# Fitting an antibody to a ferredoxin subunit

A histidine on a short helix marks this site on the nitrite reductase/ring-hydroxylating ferredoxin subunit from Bacillaceae. Around it lie hydrophobic side chains and several acidic ones. All structures and binding effects here are computed predictions, and none has been measured.

Target sequence: MAFCIGELSHIPAGKALITEINGTSIGIFFEDGEVYAVRNVCPHKLAPICEGAVCGTMLPSKPSQFEFGLEGKVLRCPWHGWEFSLETGEALFGISNRKVKTYPVEVKDGMIYVEMG

Starting antibody Fv: VH: DVQLQESGPSLVKPSQTLSLTCSVTGDSIRRDIWSWIRKFPGNRLEYMGYVINEDTTYYNPSLKSRISITRDTSKNQYYLDLNSVTTEDTATYYCANIYGEYWGQGTLVTVSA VL: DIVLTQSPATLSVTPGNSVSLSCRASQSVLSYLHWYQQKSHESPRLLIKFASERESGIPSRFSGSGSGTDFTLSINSVETEDFGMYFCQQNFKPPHTFGGGTKLEIK

In silico complex, binder last:
């Protein structure tokens, strides 16, 4: 079922538009030309993950080296810093097989539609 | 420090296409949503449309099939094309991000025979 | 289209006095109403977003209020640099529309 969320410009720069659909808290993100919809619950401790940062992360590297990547593609939980793919909802670096729930989203005529169910 | 600058002709003849460029410095245009707004003589503002990516744009229905807004991320520029102009398209044209935080200086375009 | 009607069209004020500018929407825009200032030969400047949130760097003498269809921009103790045009704008739904403006001028 597709739900109309609002006009695209309602997404704040650099953070989520938080909304509620049928009692479920949803964060809407605009990053790098794409729109994402994410359930606002971190699977670790039920934190409001969509209040967290959209960022990059430190990639796997050799000891004493630092490699930063994935800018704009990582959603970091605000409570314990667990990191998830904004695109897939998957936890990064094998820390968990739990996922953040994501939803299909479409922009038509300036309006955002989220598919739930 | 994000800065926007409009460029293009200041005089266009009726029936021609008005083409403008907005050059963005200080951030990648991929990180925001970019729009065109014009101000007519008499201080009336009109929101023309915006571009998100190659597949997703929004155009004011009043401009319908006459308008095209495109971008080139490699040049960090986005563009306005307005076809079949008339003297009623004489206005100052502004580029701006969708949130209205950053504006160009504006460029006056006169449509005259 | 959502029509925004601004009043008065022109407002004359002596510096130091306070003023209120009105914007009325033809249908509810909730709080998706924003205020811009445009001085002569300058680009528009965002003052207030979402009806009441002052943009960073905007003096505290500017404030916004209202929701739904009736909105007010207030300027306490007008300064000489405040003279110019003021526009309201809605982004509740496309197309985004602007009001016709209020000219604030010296009395």
């Amino acid at each position: 079922m597709a739900f109309c969320i609002g006009e695209l410009s309602h997404i704040p720069a650099g953070k989520a538009l938080i909304t509620e659909i049928n009692g479920t808290s949803i964060g809407i993100f605009f990053e790098d030309g794409e729109v994402y919809a994410v359930r606002n619950v971190c699977p670790h401790k039920l934190a409001p993950i969509c209040e967290g940062a959209v960022c990059g992360t430190m990639l796997p590297s050799k000891p004493s080296q630092f490699e930063f990547g994935l800018e704009g593609k990582v959603l970091r939980c605000p409570w314990h810093g667990w990191e998830f793919s904004l695109e897939t909802g998957e936890a990064l670096f094998g820390i968990s097989n739990r996922k953040v729930k994501t939803y299909p989203v479409e922009v038509k005529d300036g309006m955002i539609y989220v598919e739930m169910g | 420090d994000v800065q926007l600058q409009e460029s293009g002709p200041s005089l266009v003849k009726p029936s021609q296409t008005l083409s403008l460029t907005c050059s963005v410095t200080g951030d990648s245009i991929r990180r925001d949503i970019w729009s065109w707004i014009r101000k007519f003589p008499g201080n009336r503002l009109e929101y023309m449309g915006y571009v998100i990516n190659e597949d997703t744009t929004y155009y004011n229905p009043s401009l319908k099939s006459r308008i095209s807004i495109t971008r080139d991320t490699s040049k960090n520029q986005y563009y306005l094309d307005l076809n079949s102009v008339t003297t009623e398209d004489t206005a100052t044209y502004y580029c701006a991000n969708i949130y209205g935080e950053y504006w160009g200086q504006g460029t006056l375009v006169t449509v005259s025979a | 289209d959502i029509v925004l009607t601004q009043s008065p069209a022109t407002l004359s004020v002596t510096p130091g006095n306070s003023v209120s500018l009105s914007c009325r929407a033809s249908q509810s825009v909730l709080s998706y109403l924003h205020w811009y200032q445009q001085k002569s030969h300058e680009s528009p400047r965002l003052l207030i977003k979402f009806a009441s949130e002052r943009e960073s760097g905007i003096p505290s003498r500017f404030s916004g209020s209202g929701s739904g269809t009736d909105f007010t921009l207030s300027i306490n103790s007008v300064e000489t640099e405040d003279f110019g045009m003021y526009f309201c704008q809605q982004n509740f739904k496309p197309p985004h529309t602007f009001g016709g403006g209020t000219k604030l001028e010296i009395k």

The prefixes H: and L: mark the antibody's heavy and light chains, and unprefixed residues belong to the target. Numbering is sequential along each chain. Each design is compared with the parent sequence, the best so far.

## The helix and its flanks

Problem. H:E54 has no steady target contact, while L:N91 hydrogen-bonds to S9 and H10. What does H:E54K/L:N91D do?

Solution. Predicted binding is greatly reduced, and no reliable complex forms in the model. Aspartate cannot donate the side-chain hydrogen bonds that asparagine can and adds negative charge near E7, a plausible but unisolated cause.

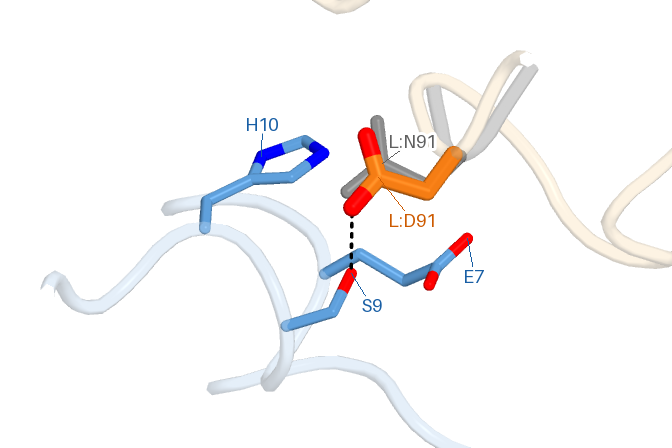
L:N91D beside E7, S9 and H10, with the old side chain gray, the new one orange and target residues blue. In every panel, a dashed line is a polar contact in that particular model; the description keeps to bonds found in a majority of the models.

Problem. H:Y50 hydrogen-bonds to E7 and rests on L8, H:Y58 lies against D109 and G110, and L:Y32 meets H10. How does H:Y50E/H:Y58F/L:Y32W fare?

Solution. It is a far poorer predicted binder, with no dependable placement. Glutamate at H:50 may repel E7, though the other mutations could contribute.

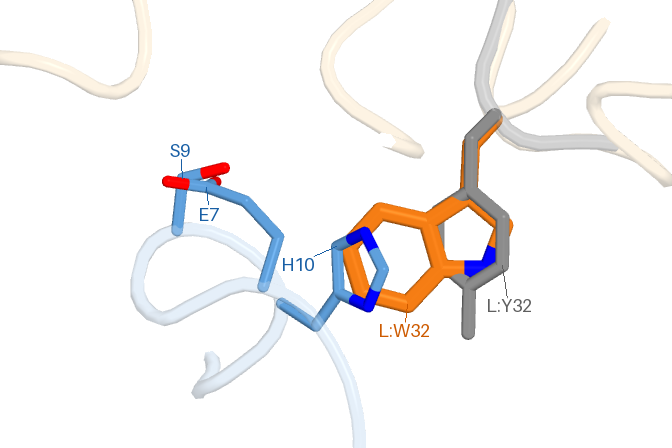
L:Y32W laid onto the parent's pose near E7, S9 and H10.

Problem. H:I33 packs against L8 and F30. H:Y99 touches S9 and A13 and hydrogen-bonds to the I11 backbone. What follows from H:I33Q/H:Y99M?

Solution. The pair is expected to hurt badly, and docking becomes uncertain. Glutamine brings a polar group to a hydrophobic patch, and methionine lacks a side-chain donor for the backbone, so either could be responsible.

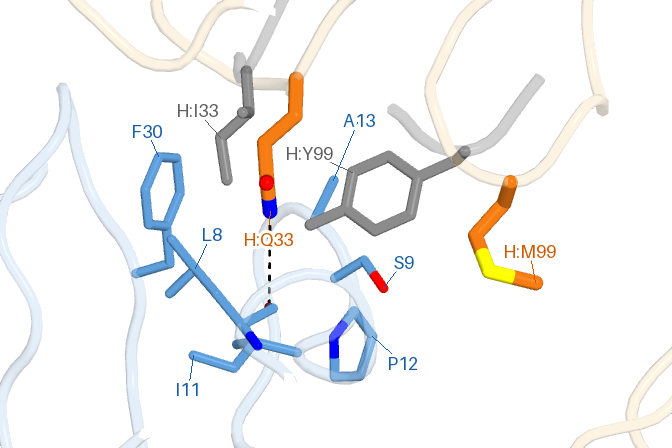
H:I33Q/H:Y99M with L8, S9, I11, A13 and F30.

## The rim and the light-chain loops

Problem. H:D32 grazes F30, H:N53 hydrogen-bonds to the G33 backbone, H:Y58 covers D109 and G110, and L:H96 hydrogen-bonds to E7. What about H:D32N/H:N53D/H:Y58I/L:H96D?

Solution. Predicted binding is much weaker, without a credible pose. Both new aspartates replace hydrogen-bonding partners along an acidic surface, which suggests repulsion.

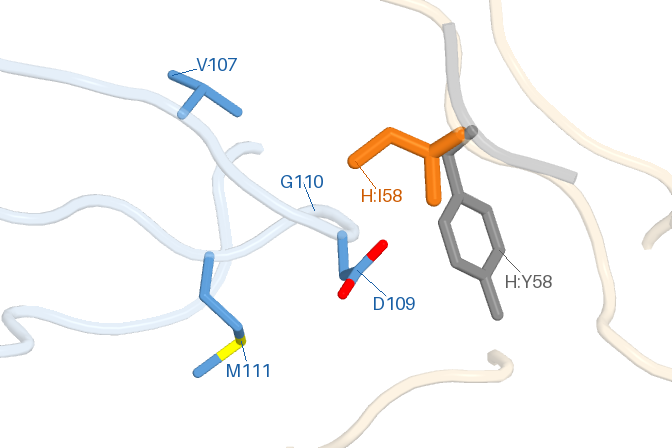
H:Y58I overlaid on the parent's pose beside V107, D109, G110 and M111.

Problem. L:Y32 rests on H10, and L:F92 brushes E7 and H10. Does L:Y32E/L:F92I help or hurt?

Solution. It is predicted to diminish binding sharply, leaving the complex unresolved. Losing the aromatic ring against H10 may matter, although L:F92I is not tested alone.

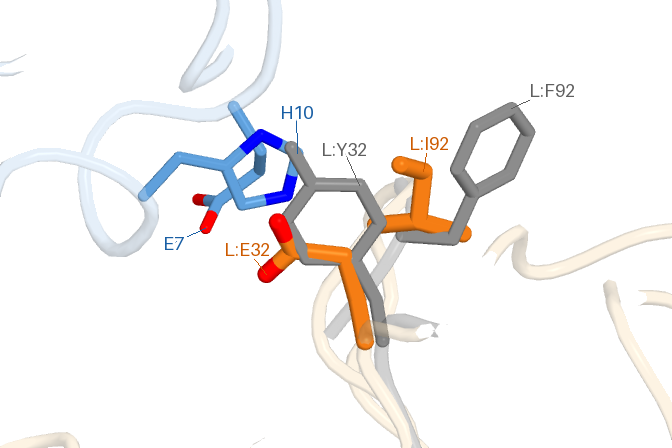
L:Y32E/L:F92I placed on the parent's pose near E7 and H10.

Problem. H:Y58S/L:N91D shrinks the side chain over D109 and G110 and charges the one bonded to S9 and H10. What is the result?

Solution. Predicted binding is again greatly reduced, with no settled pose. Both designs containing L:N91D fare this way, strengthening the suspicion that an acid is unwelcome there.

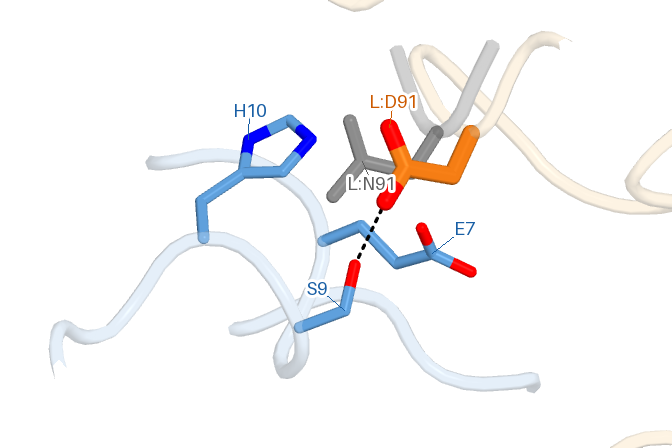
L:N91D with E7, S9 and H10.

Problem. H:D55 makes no steady contact, H:Y58 meets D109 and G110, H:I98 touches S9, and L:N91 bonds to S9 and H10. How does H:D55K/H:Y58V/H:I98L/L:N91S compare?

Solution. This is a much poorer predicted binder. With no trustworthy pose, the contacts cannot show which mutation is responsible.

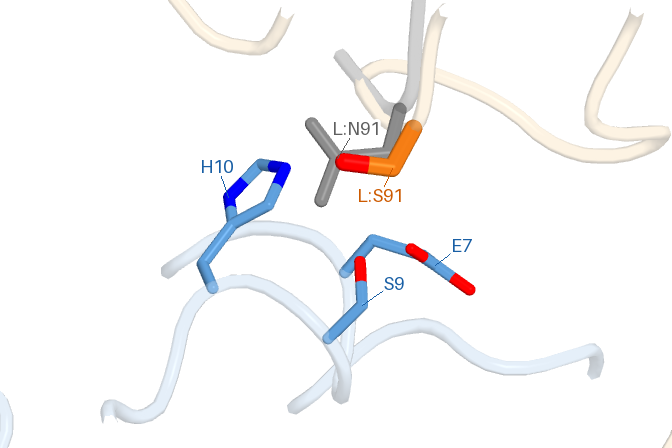
L:N91S beside E7, S9 and H10.

## The heavy-chain loops

Problem. H:Y50 contacts E7 and L8, H:I52 sits on L8, F30 and G33, and H:Y58 lies over D109 and G110. What does H:Y50H/H:I52L/H:Y58S do?

Solution. It is expected to hurt greatly, and the model finds no convincing arrangement. Reshaping these neighbors together may remove too much support from this particular parent.

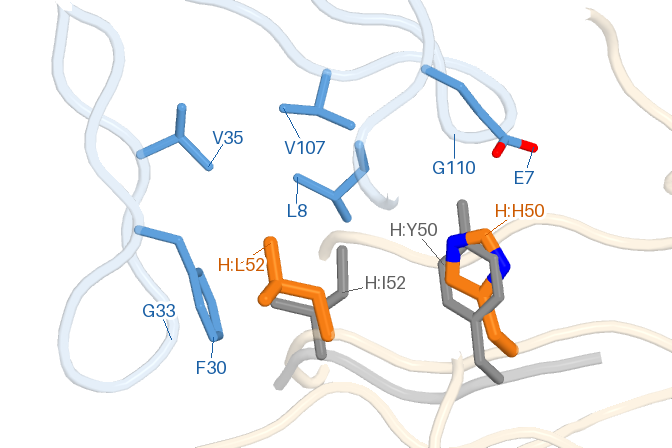
H:I52L/H:Y50H with E7, L8, F30, G33, V107 and G110.

Problem. H:I52 packs on L8, F30 and G33, and H:I98 on S9. H:Y99 touches S9 and A13 and bonds to the I11 backbone. What happens with H:I52L/H:I98L/H:Y99R?

Solution. Predicted binding is improved, and all three mutations enter the parent sequence. H:L52 keeps F30 and G33 but leaves L8, which H:L98 now reaches. H:R99 preserves the tyrosine's contacts, including the backbone bond. Elsewhere, H:R31 gains a salt bridge to E31, and H:Y50 loses its bond to E7. Added positive charge may suit this acidic target, but no single mutation can take the credit.

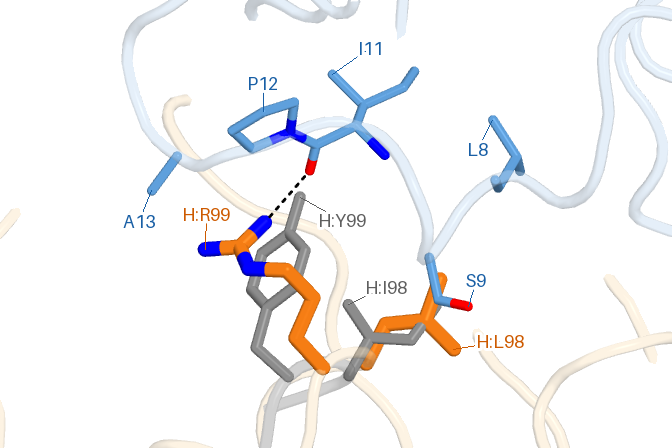
H:Y99R/H:I98L with L8, S9, I11, P12 and A13.

Problem. H:D32 skims F30, H:Y50 rests on L8, and H:R99 contacts S9, A13 and the I11 backbone. How does H:D32E/H:Y50L/H:R99F fare?

Solution. Predicted binding is far weaker, and no pose is reliable. Like methionine earlier, phenylalanine at H:99 has no side-chain donor for I11, which may be part of the cost.

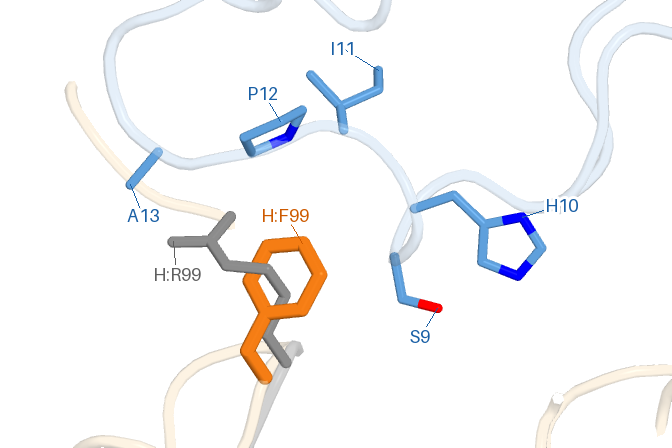
H:R99F superimposed on the parent's pose near S9, I11, P12 and A13.

Problem. H:N53 now hydrogen-bonds to E34 and the G33 backbone. H:D32 lightly touches F30, as L:F92 does E7, H10 and M111. What about H:D32W/H:N53Y/L:F92L?

Solution. The combination is predicted to diminish binding severely, with no clear docking. The large rings may crowd the loop around G33 and disrupt the asparagine's bonding site.

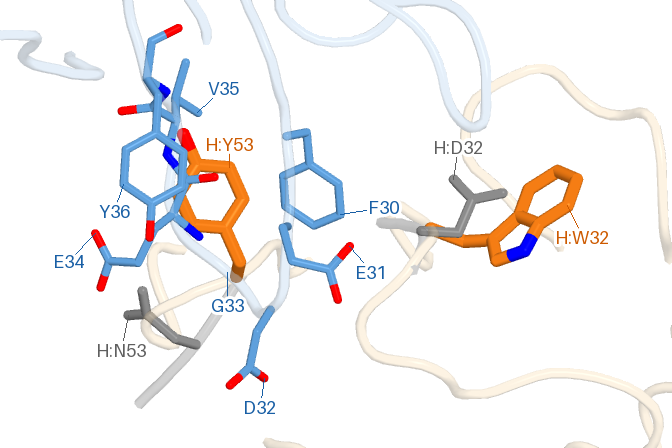
H:N53Y/H:D32W laid onto the parent's pose near F30, D32, G33 and E34.

## Around E7 and the helix

Problem. H:Y58 packs against D109, and L:N91 hydrogen-bonds to S9 and H10. What does H:Y58S/L:N91S do?

Solution. It is a better predicted binder and becomes the parent sequence. The pose shifts: H:S58 only grazes D109, and L:S91 makes backbone hydrogen bonds with S9 and H10. H:Y50 regains E7 but leaves L8, H:L52 leaves G33, and H:R31 moves its salt bridge from E31 to D32. Smaller side chains may let the antibody reseat. Each serine also appears in much poorer predicted binders, so context seems important.

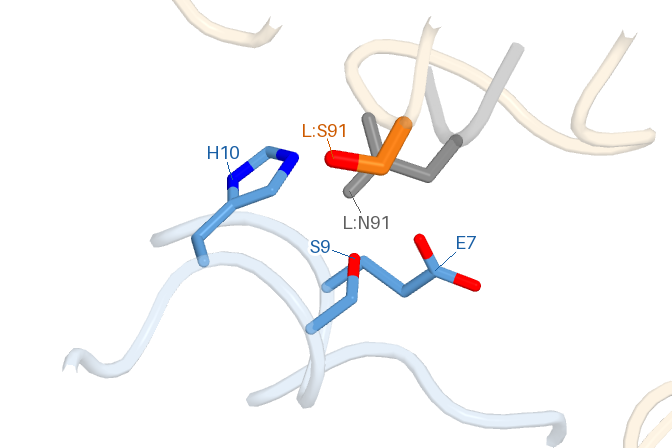
L:N91S with E7, S9 and H10.

Problem. H:Y50 hydrogen-bonds to E7 and packs against it and G110, while H:D55 has no steady contact. What follows from H:Y50H/H:D55K?

Solution. Predicted binding is reduced. H:H50 merely brushes L8 and G110, and H:K55 finds no partner. H:L52 and H:S58 gain packing, but the H:R31 salt bridge and the L:S91 bond to S9 disappear. The shorter histidine loses the bond to E7 with nothing replacing it, which may explain the decline.

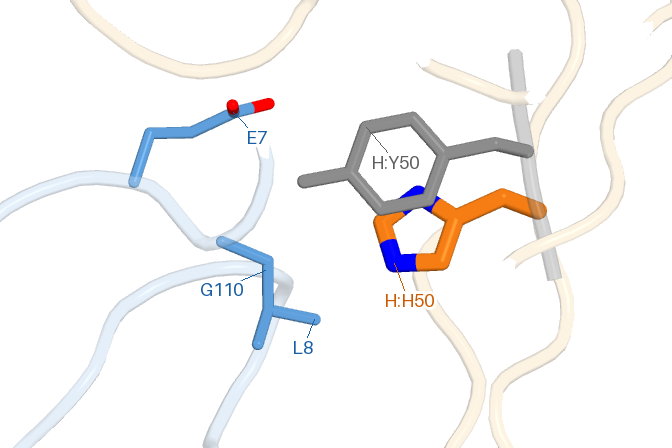
H:Y50H beside E7, L8 and G110.

Problem. H:D32 grazes F30, H:L52 packs on L8 and F30, H:R99 contacts A13 and the I11 backbone, and L:F92 makes a backbone bond with H10. How does H:D32N/H:L52I/H:R99Y/L:F92N compare?

Solution. It is expected to hurt greatly, and placement is uncertain. Two mutations restore starting residues, so the newer leucine and arginine may suit the shifted pose better, though neither is isolated.

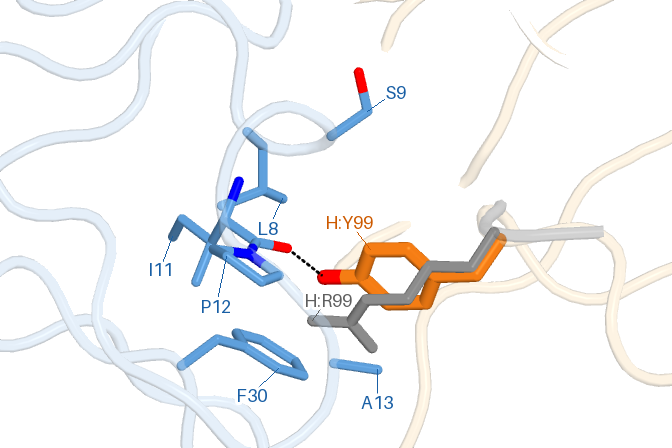
H:R99Y with L8, S9, I11, A13 and F30.

Problem. H:D32 grazes F30, H:Y50 contacts E7 and G110, L:F92 makes a backbone bond with H10, and L:H96 hydrogen-bonds to E7. What does H:D32N/H:Y50H/L:F92N/L:H96K do?

Solution. Predicted binding is stronger, and all four mutations are kept. L:K96 forms a salt bridge with E7, H:H50 packs on L8, H:N32 still skims F30, and L:N92 brushes M111. H:L52 adds G33 and V107, and H:R30 packs on D32, while the H:R31 salt bridge and the L:S91 bond to S9 are lost. Lysine plausibly satisfies E7, making histidine at H:50 acceptable here although it accompanies losses earlier.

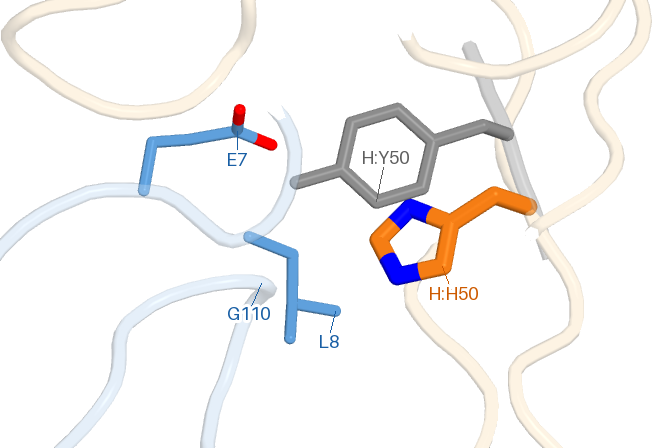
H:Y50H with E7, L8 and G110.

## The whole interface

That last design is the best overall and a far better predicted binder than the start, although its modelled interface is only moderately confident. It carries H:D32N/H:Y50H/H:I52L/H:Y58S/H:I98L/H:Y99R/L:N91S/L:F92N/L:H96K.

Final sequence: VH: DVQLQESGPSLVKPSQTLSLTCSVTGDSIRRNIWSWIRKFPGNRLEYMGHVLNEDTTSYNPSLKSRISITRDTSKNQYYLDLNSVTTEDTATYYCANLRGEYWGQGTLVTVSA VL: DIVLTQSPATLSVTPGNSVSLSCRASQSVLSYLHWYQQKSHESPRLLIKFASERESGIPSRFSGSGSGTDFTLSINSVETEDFGMYFCQQSNKPPKTFGGGTKLEIK

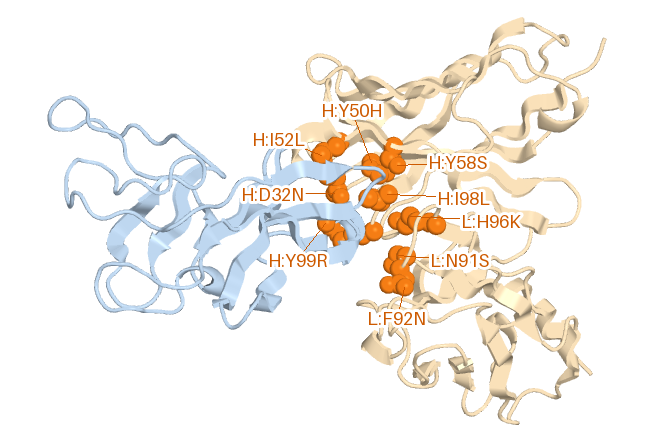
The whole final complex, with the target pale blue, the binder pale orange and side chains that differ from the start as orange spheres.

The predictions favor a hydrophobic center, with H:I33, H:L52 and H:L98 covering L8 and the first two also covering F30. They favor positive partners for the surrounding acids: L:K96 for E7 and H:R30 for D32. Hydrogen-bond donors suit the exposed backbone, with H:R99 at I11 and H:N53 at G33. H10 takes the aromatic rings of L:Y32 and L:F50 and hydrogen bonds from the small, neutral L:S91.

The predictions argue against acids near E7 or H10, a polar residue at H:33, bulky rings near G33, and side chains at H:99 that cannot donate a hydrogen bond. Because every design combines mutations, these preferences are inferences, and the same substitution can fare differently with different neighbors.